The target was the HTH araC/xylS-type domain-containing protein from Puia.

Target sequence: MKRKDAQLIREIREFLDQHLYEDHPIIDICRRFTINREKLQAGFHDQVQSTVHAYIIRQRMEKAARRLLDSDDSIKAIALNSGYKKQRSFNKTFKSIFQLTPAAYRRLHQAREEIRP

Starting nanobody, numbered sequentially along the chain: DVQLVESGGGLVHPGGSLRLSCAASGRTFSILSMGWFRQAPGKDREFVAAILLNVGWTYYADSVQGRFTISRDNDKNSVYLQMNSLKPEDTAVYYCAALRVPLFRPDRVRPDYWGRGTQVTVSS

The two are predicted to dock like this:
């Protein structure tokens, strides 16, 4: 991968991080950054070992997990702010990745935090 | 219960490489993440790297990002830490850790199980 192509992929990653909860169809990314689909996906595979869509899901779920620990926001509010229309869908995706429901995740970390001196 | 056994430590010159291994045994079915912490003499134990065993997502302390790589072999209940471009500041006892929760907030989470540690010394 050329140096200019690698730099462009980093710019796309930064753009996605700053606009995480917006819809990003591959065609729109390709048009905005003047890159074809094949280079985009190959570049993401080289830099992050995932597809663009999987990258977005990971970023969203990690931010949700941080918010579960850093706030008292309801699970429903966190799900909505993570781009999910239904809490059940958020809970399912969160559990498939982290193997805990959002509520269990928050509860277990709070219990461990309170025990620590 | 769960036992963690580290190996691969040693003495290396600055710029060198080492690969640490950690094998988990016992009741490993409840382990959701594993990782590495380190402790230099006179300092607090600090997070180095972690991996979520289910999805393979990795997390690194800023001080090692780009130089260290954590990986897993779930069939062997093992994790590895490839340490490249080693610096004297990396000198520490390295501890394998295992958790029943995902580890991606190292400042908020205490591991459930620790290994006994392996010494890494980076010296001219």
């Amino acid at each position: 991968m050329k140096r200019k192509d690698a730099q462009l992929i980093r710019e796309i990653r930064e753009f996605l991080d700053q606009h995480l909860y917006e819809d990003h169809p591959i065609i729109d990314i390709c048009r905005r950054f003047t890159i074809n689909r094949e280079k985009l996906q190959a570049g993401f595979h080289d830099q992050v070992q995932s597809t663009v869509h999987a990258y977005i899901i990971r970023q969203r779920m990690e931010k949700a997990a941080r918010r579960l620990l850093d706030s008292d926001d309801s699970i429903k509010a966190i799900a909505l702010n993570s781009g999910y229309k239904k809490q059940r869908s958020f809970n399912k995706t969160f559990k498939s990745i982290f193997q805990l429901t959002p509520a269990a995740y928050r509860r277990l970390h709070q219990a461990r935090e309170e025990i620590r001196p | 219960d769960v036992q963690l056994v580290e190996s691969g430590g040693g003495l290396v010159h600055p710029g060198g490489s080492l690969r640490l291994s950690c094998a988990a045994s016992g009741r490993t079915f409840s382990i959701l993440s594993m990782g590495w912490f380190r402790q230099a003499p006179g300092k607090d134990r600090e997070f180095v790297a972690a991996i979520l065993l289910n999805v393979g997502w990795t997390y690194y302390a800023d001080s090692v990002q780009g130089r260290f790589t954590i990986s897993r072999d779930n069939d062997k209940n093992s994790v590895y830490l490839q340490m490249n471009s080693l610096k004297p500041e990396d000198t520490a006892v390295y501890y394998c850790a295992a958790l029943r929760v995902p580890l991606f907030r190292p400042d908020r989470v205490r591991p459930d199980y620790w290994g006994r540690g392996t010494q890494v010394t980076v010296s001219s």

All structures and binding effects here were computed, not measured.

## Candidate 1

P102D/R108N/D112N, all in CDR3, gave a large predicted loss against the starting template, and no reliable complex was modelled. Binder P102 had rested against target F98 and Y105, while binder R108 and D112 had formed salt bridges. Putting a carboxylate beside aromatic rings may have been costly, but the edits were not separated.

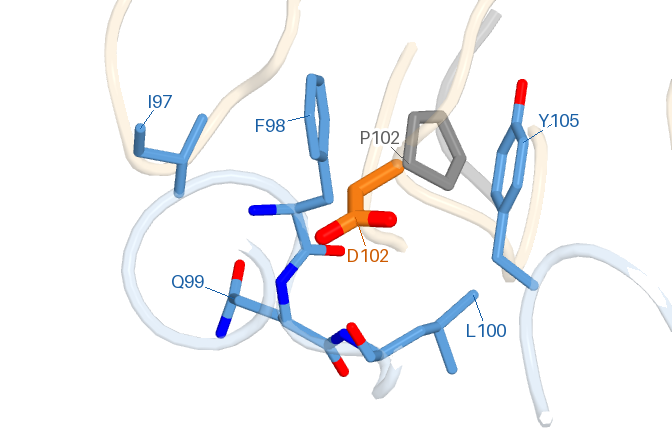
P102D (old side chain gray, new orange) overlaid on the template's pose, with target F98, L100 and Y105 in blue. Each close-up shows one of several predicted models, with close polar atoms joined by dashes; some don't hold up in repeat predictions, and the text doesn't count them.

## Candidate 2

W57Y, in CDR2, was predicted to bind far more weakly. The tryptophan had lain against target R58, I97 and F98, and with tyrosine the model found no convincing placement. Aromatic character alone was apparently not enough, perhaps because a single ring covers less of this surface.

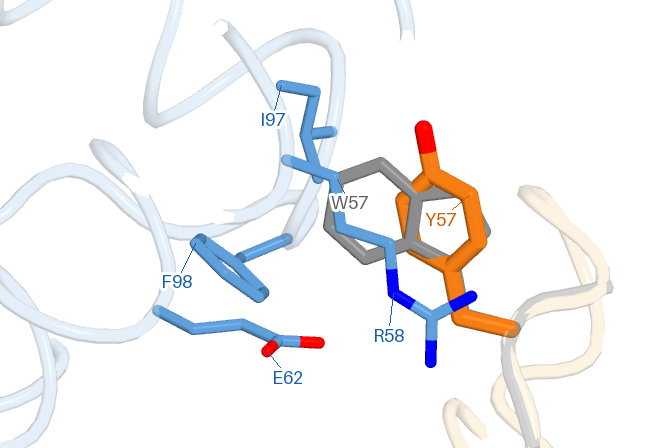
W57Y overlaid on the template's pose, near target R58, I97 and F98.

## Candidate 3

With W57D/F104I/R105D, predicted affinity was much lower and the binding mode uncertain. Besides removing the tryptophan, the edits took binder F104 away from target A65, R66 and Y105. They also turned binder R105, the salt-bridge partner of target D70, into an acid that could repel it.

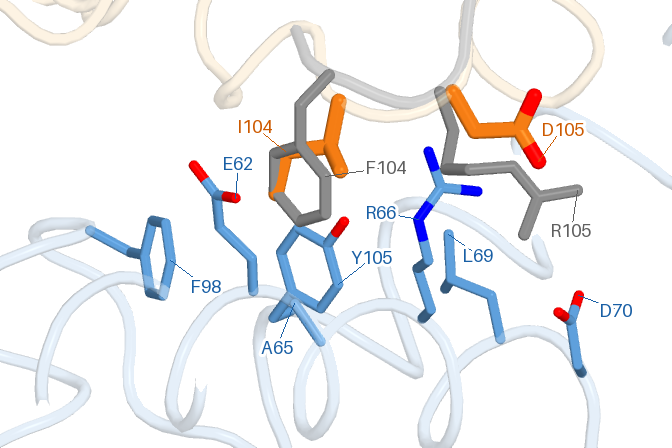
F104I/R105D overlaid on the template's pose, near target A65, R66, D70 and Y105.

## Candidate 4

Y59W/R108L/V109I gave a predicted loss. In CDR2, W59 kept the tyrosine's hydrogen bond to target E62. In CDR3, binder L108 gave up the arginine's hold on target L69, D70 and E113, and I109 only grazed target R112, whereas the valine had met H109. The cost could not be assigned to one edit.

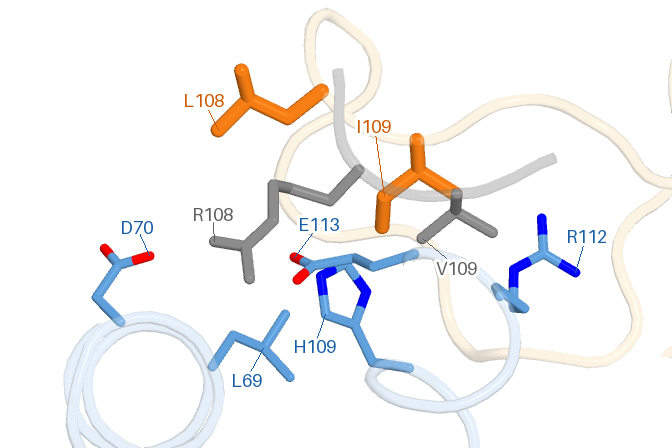
R108L/V109I with target L69, D70, H109, R112 and E113.

## Candidate 5

R108S left predicted affinity about unchanged, and the template was kept. Serine lost the salt bridges to target D70 and E113, but binder R110 gained a backbone hydrogen bond to target R112, and binder R105 no longer crowded the like-charged target R66. Those changes may have compensated, or the bridges may have been worth little. Losing them was therefore unlikely to explain the previous candidate by itself.

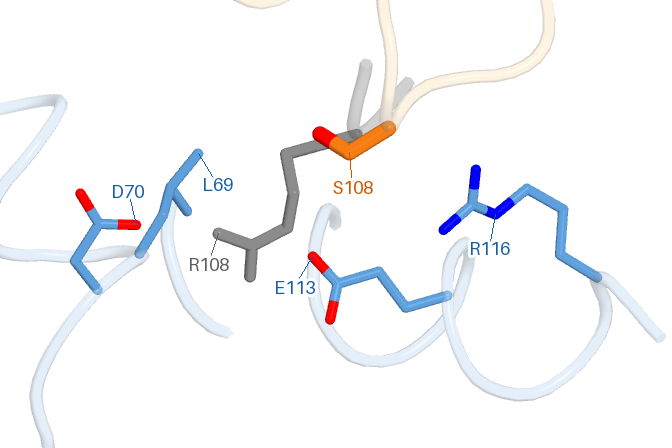
R108S with target L69, D70 and E113.

## Candidate 6

V101F was predicted to bind more tightly and became the template. The CDR3 valine had touched target L100, L108, H109 and R112. Phenylalanine kept these neighbours and also reached target Y105. The larger ring probably filled this partly hydrophobic site better, outweighing contacts lost elsewhere, including binder W57 with target F98.

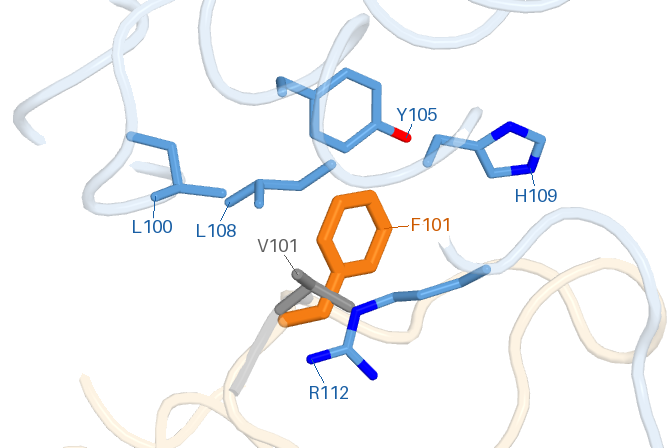
V101F among target L100, Y105, L108, H109 and R112.

## Candidate 7

N54H, in CDR2, made no clear difference to predicted affinity and was not kept. Like asparagine, histidine hydrogen-bonded to the backbone of target S96 and leaned on Q99. It added a hydrogen bond to Q99, which may have earned little because such bonds must compete with water.

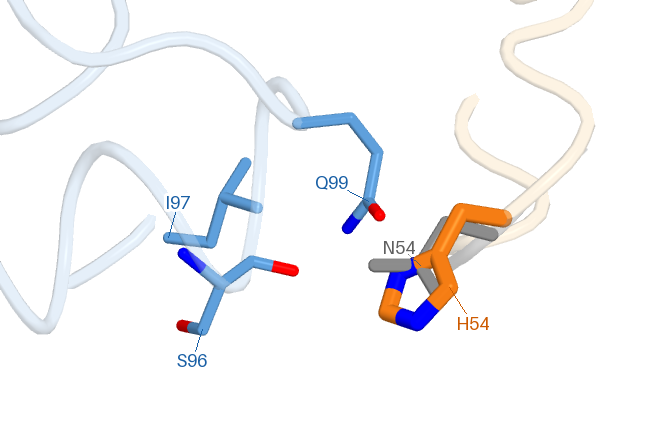
N54H beside target S96, I97 and Q99.

## Candidate 8

L32A was expected to hurt binding badly. This CDR1 leucine had covered Q99 and L100 in a target loop, whereas alanine only brushed Q99. Binder N54, Y59 and F101 also lost contacts, suggesting that the leucine's bulk helped seat the wider interface.

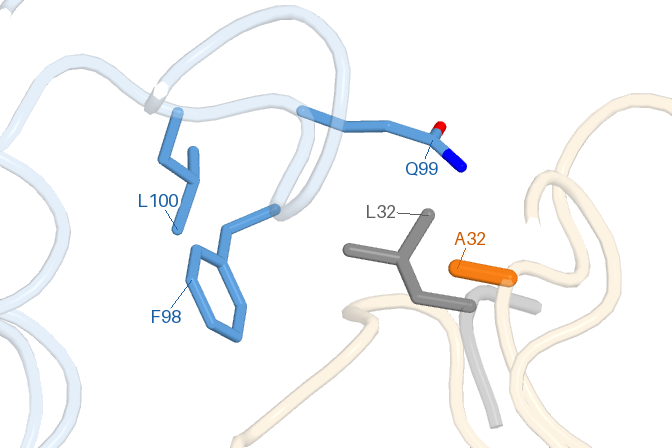
L32A beside target F98, Q99 and L100.

## Candidate 9

For Y59I/F101M/R110N, the predicted loss was large, with no dependable complex. Isoleucine could not repeat the hydrogen bond from binder Y59 to target E62, and flexible methionine replaced the ring at 101. Binder R110 had been only marginally in contact, making the other two edits likelier causes.

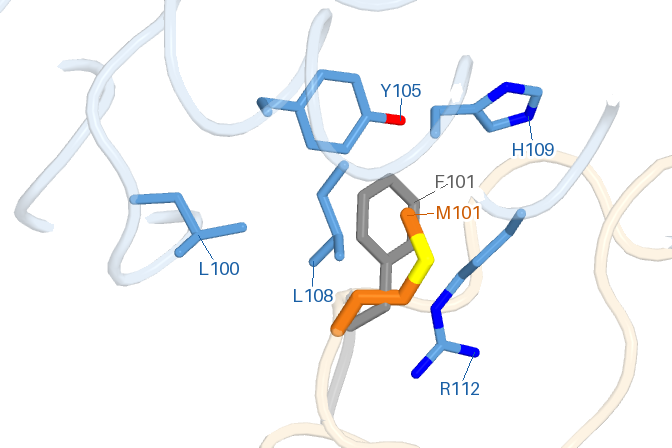
F101M among target L100, Y105, L108, H109 and R112.

## Candidate 10

T58F/Y59K/F101D made predicted affinity far lower and left the pose unresolved. Binder T58 had bonded to target R58 through its backbone, which phenylalanine could in principle also do. Lysine removed the ring beside target E62, and aspartate put a charge near target L100 and L108, a plausible but unisolated penalty.

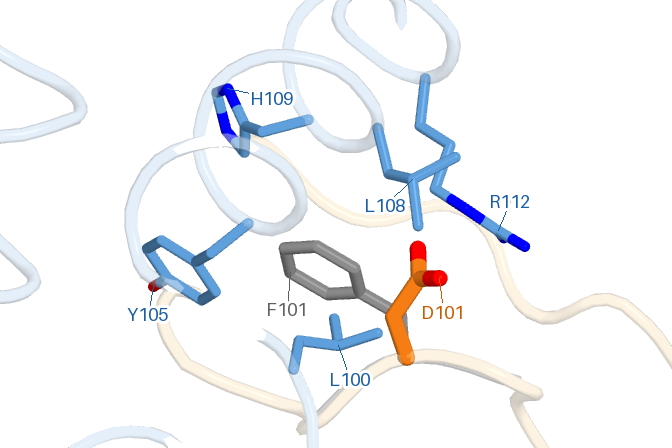
F101D overlaid on the template's pose, among target L100, Y105, L108 and R112.

## Candidate 11

F29S/R100N/F104L brought a predicted gain and became the template. Binder position 29 made no lasting contact before or after, and position 100 still only skimmed target R112. Binder L104 met target F98, whereas the phenylalanine had touched E62, A65 and Y105, and binder W57 picked up target E62 and F98. A closer fit around F98 may have helped, though no edit was tested alone.

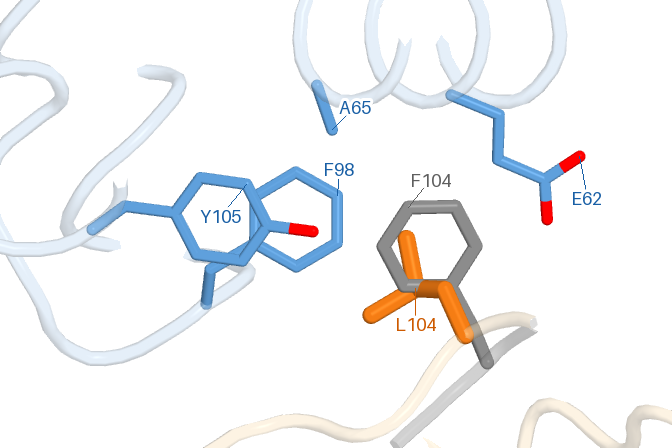
F104L with target E62, A65, F98 and Y105.

## Candidate 12

With N54H/V55A/R105Y, predicted affinity was higher, and all the edits were carried forward. Binder Y105 gave up the arginine's salt bridge to target D70, but lay along A65, R66 and L69 of a target helix and hydrogen-bonded to the backbone of E62. Binder D107 also gained a salt bridge to target R66.

H54 bonded to target Q99 instead of the I97 backbone, and A55 stayed at the fringe. Since N54H alone had been neutral earlier, the tyrosine was the likeliest contributor, although it was not isolated.

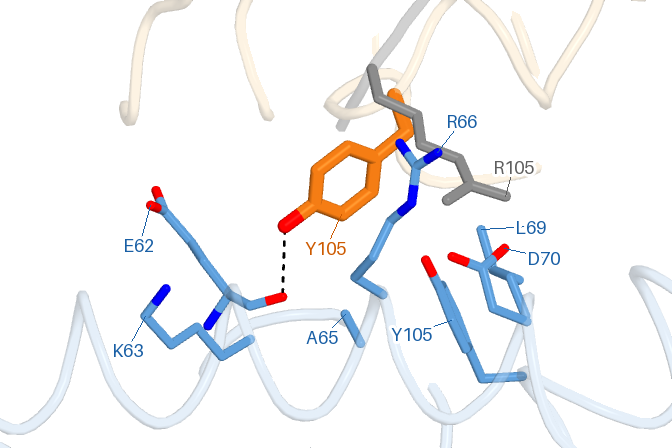
R105Y with target E62, A65, R66, L69 and D70.

## Candidate 13

L104K/Y105D/R108T was predicted to bind much more weakly, with no trustworthy placement. Charges replaced the binder leucine beside target F98 and the binder tyrosine along A65 and L69, and threonine could not retain the salt bridge to target D70. Burying charge against these nonpolar groups was probably unfavourable, despite possible partners in target E62 and R66.

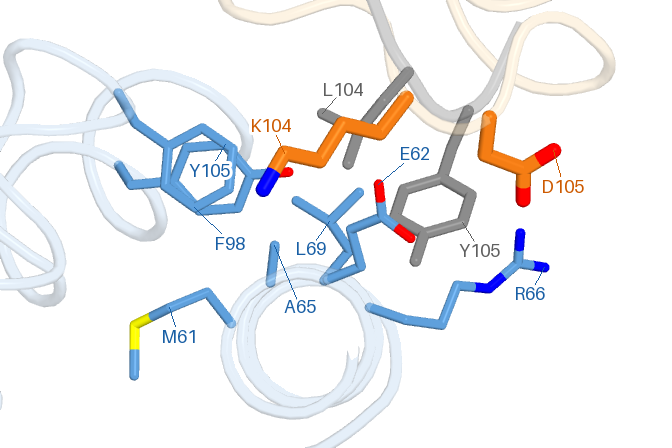
L104K/Y105D overlaid on the template's pose, near target E62, A65, R66, L69 and F98.

## Candidate 14

L52F/H54M/P102V produced a large predicted loss, and the binding mode was unclear. Binder L52 and P102 had both touched target F98, so a bulkier residue at 52 and the loss of proline's backbone constraint may have spoiled that fit. Methionine also lacked the histidine's hydrogen-bonding groups for target Q99.

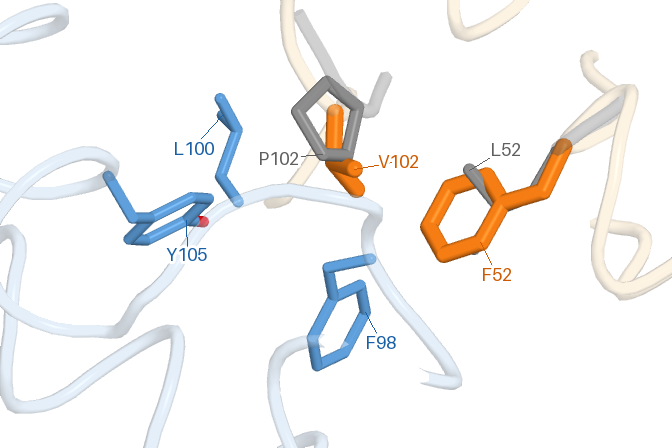
L52F/P102V overlaid on the template's pose, near target F98, L100 and Y105.

## Candidate 15

L52P/F101V/P102T was expected to hurt greatly, and no well-defined complex emerged. Valine at 101 had supported a modelled complex in the starting design, so that reversal seemed insufficient as an explanation. The other edits again altered both binder residues beside target F98, and proline at 52 may have distorted CDR2.

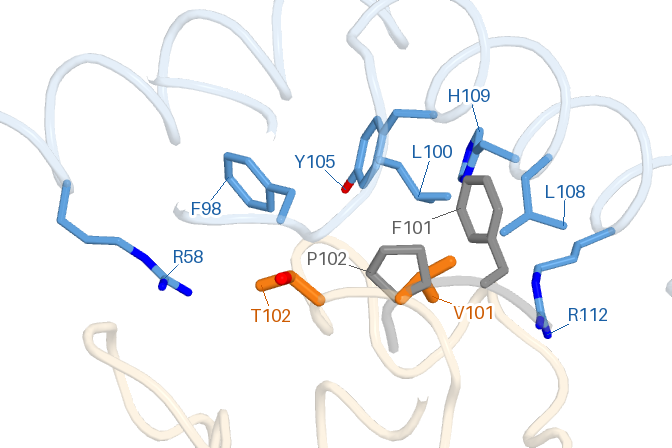
F101V/P102T with target F98, L100, Y105, L108 and H109.

## Candidate 16

H54N/F101I/Y105P lowered predicted affinity. N54 bonded to the backbone of target S96, an exchange that had mattered little before. Binder I101 kept target L108, H109 and R112 but lost L100 and Y105. Binder P105 made no lasting contact, and the bridge from binder D107 to target R66 disappeared. The loss of either ring, or both, could have explained the result.

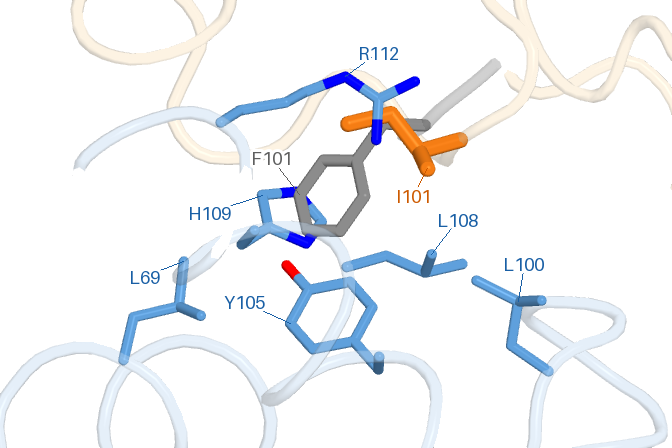
F101I among target L100, Y105, L108, H109 and R112.

## The resulting design

Candidate 12 was the best overall, carrying F29S/N54H/V55A/R100N/V101F/F104L/R105Y. Its predicted affinity was much higher than that of the starting design, and its interface was modelled with confidence.

Final sequence: DVQLVESGGGLVHPGGSLRLSCAASGRTSSILSMGWFRQAPGKDREFVAAILLHAGWTYYADSVQGRFTISRDNDKNSVYLQMNSLKPEDTAVYYCAALNFPLLYPDRVRPDYWGRGTQVTVSS

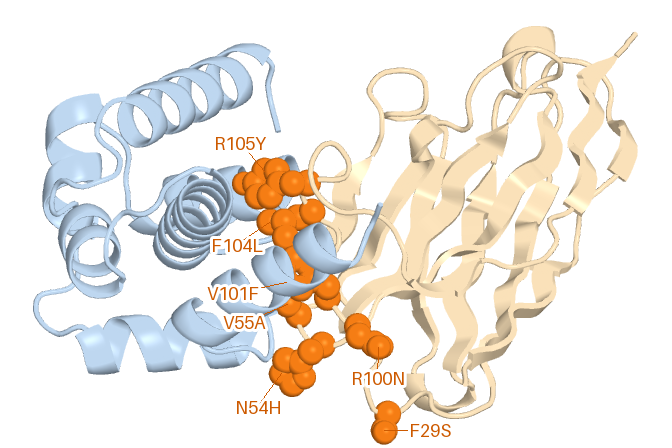
The final complex, with the target pale blue, the binder pale orange and side chains that differ from the start as orange spheres.

## What the predictions favoured

The predictions favoured broad hydrophobic and aromatic coverage of this target. Single edits gave the clearest evidence: leucine at binder 32 against target Q99 and L100, tryptophan at 57 against target R58, I97 and F98, and phenylalanine at 101 between target L100, Y105, L108, H109 and R112.

Combined edits gave less direct support for binder L52, P102 and L104 around target F98, a hydrogen-bonding aromatic at 59 beside target E62, and tyrosine at 105 along target A65, R66 and L69. Polar positions looked more forgiving, since binder 54 accepted asparagine or histidine, and 108 accepted serine in the starting design.

The predictions argued against smaller side chains at binder 32, 57 and 101. Charges at 101, 102 or 104, an acid or proline at 105, and replacements of L52 or P102 also appeared best avoided, although each was seen only alongside other edits.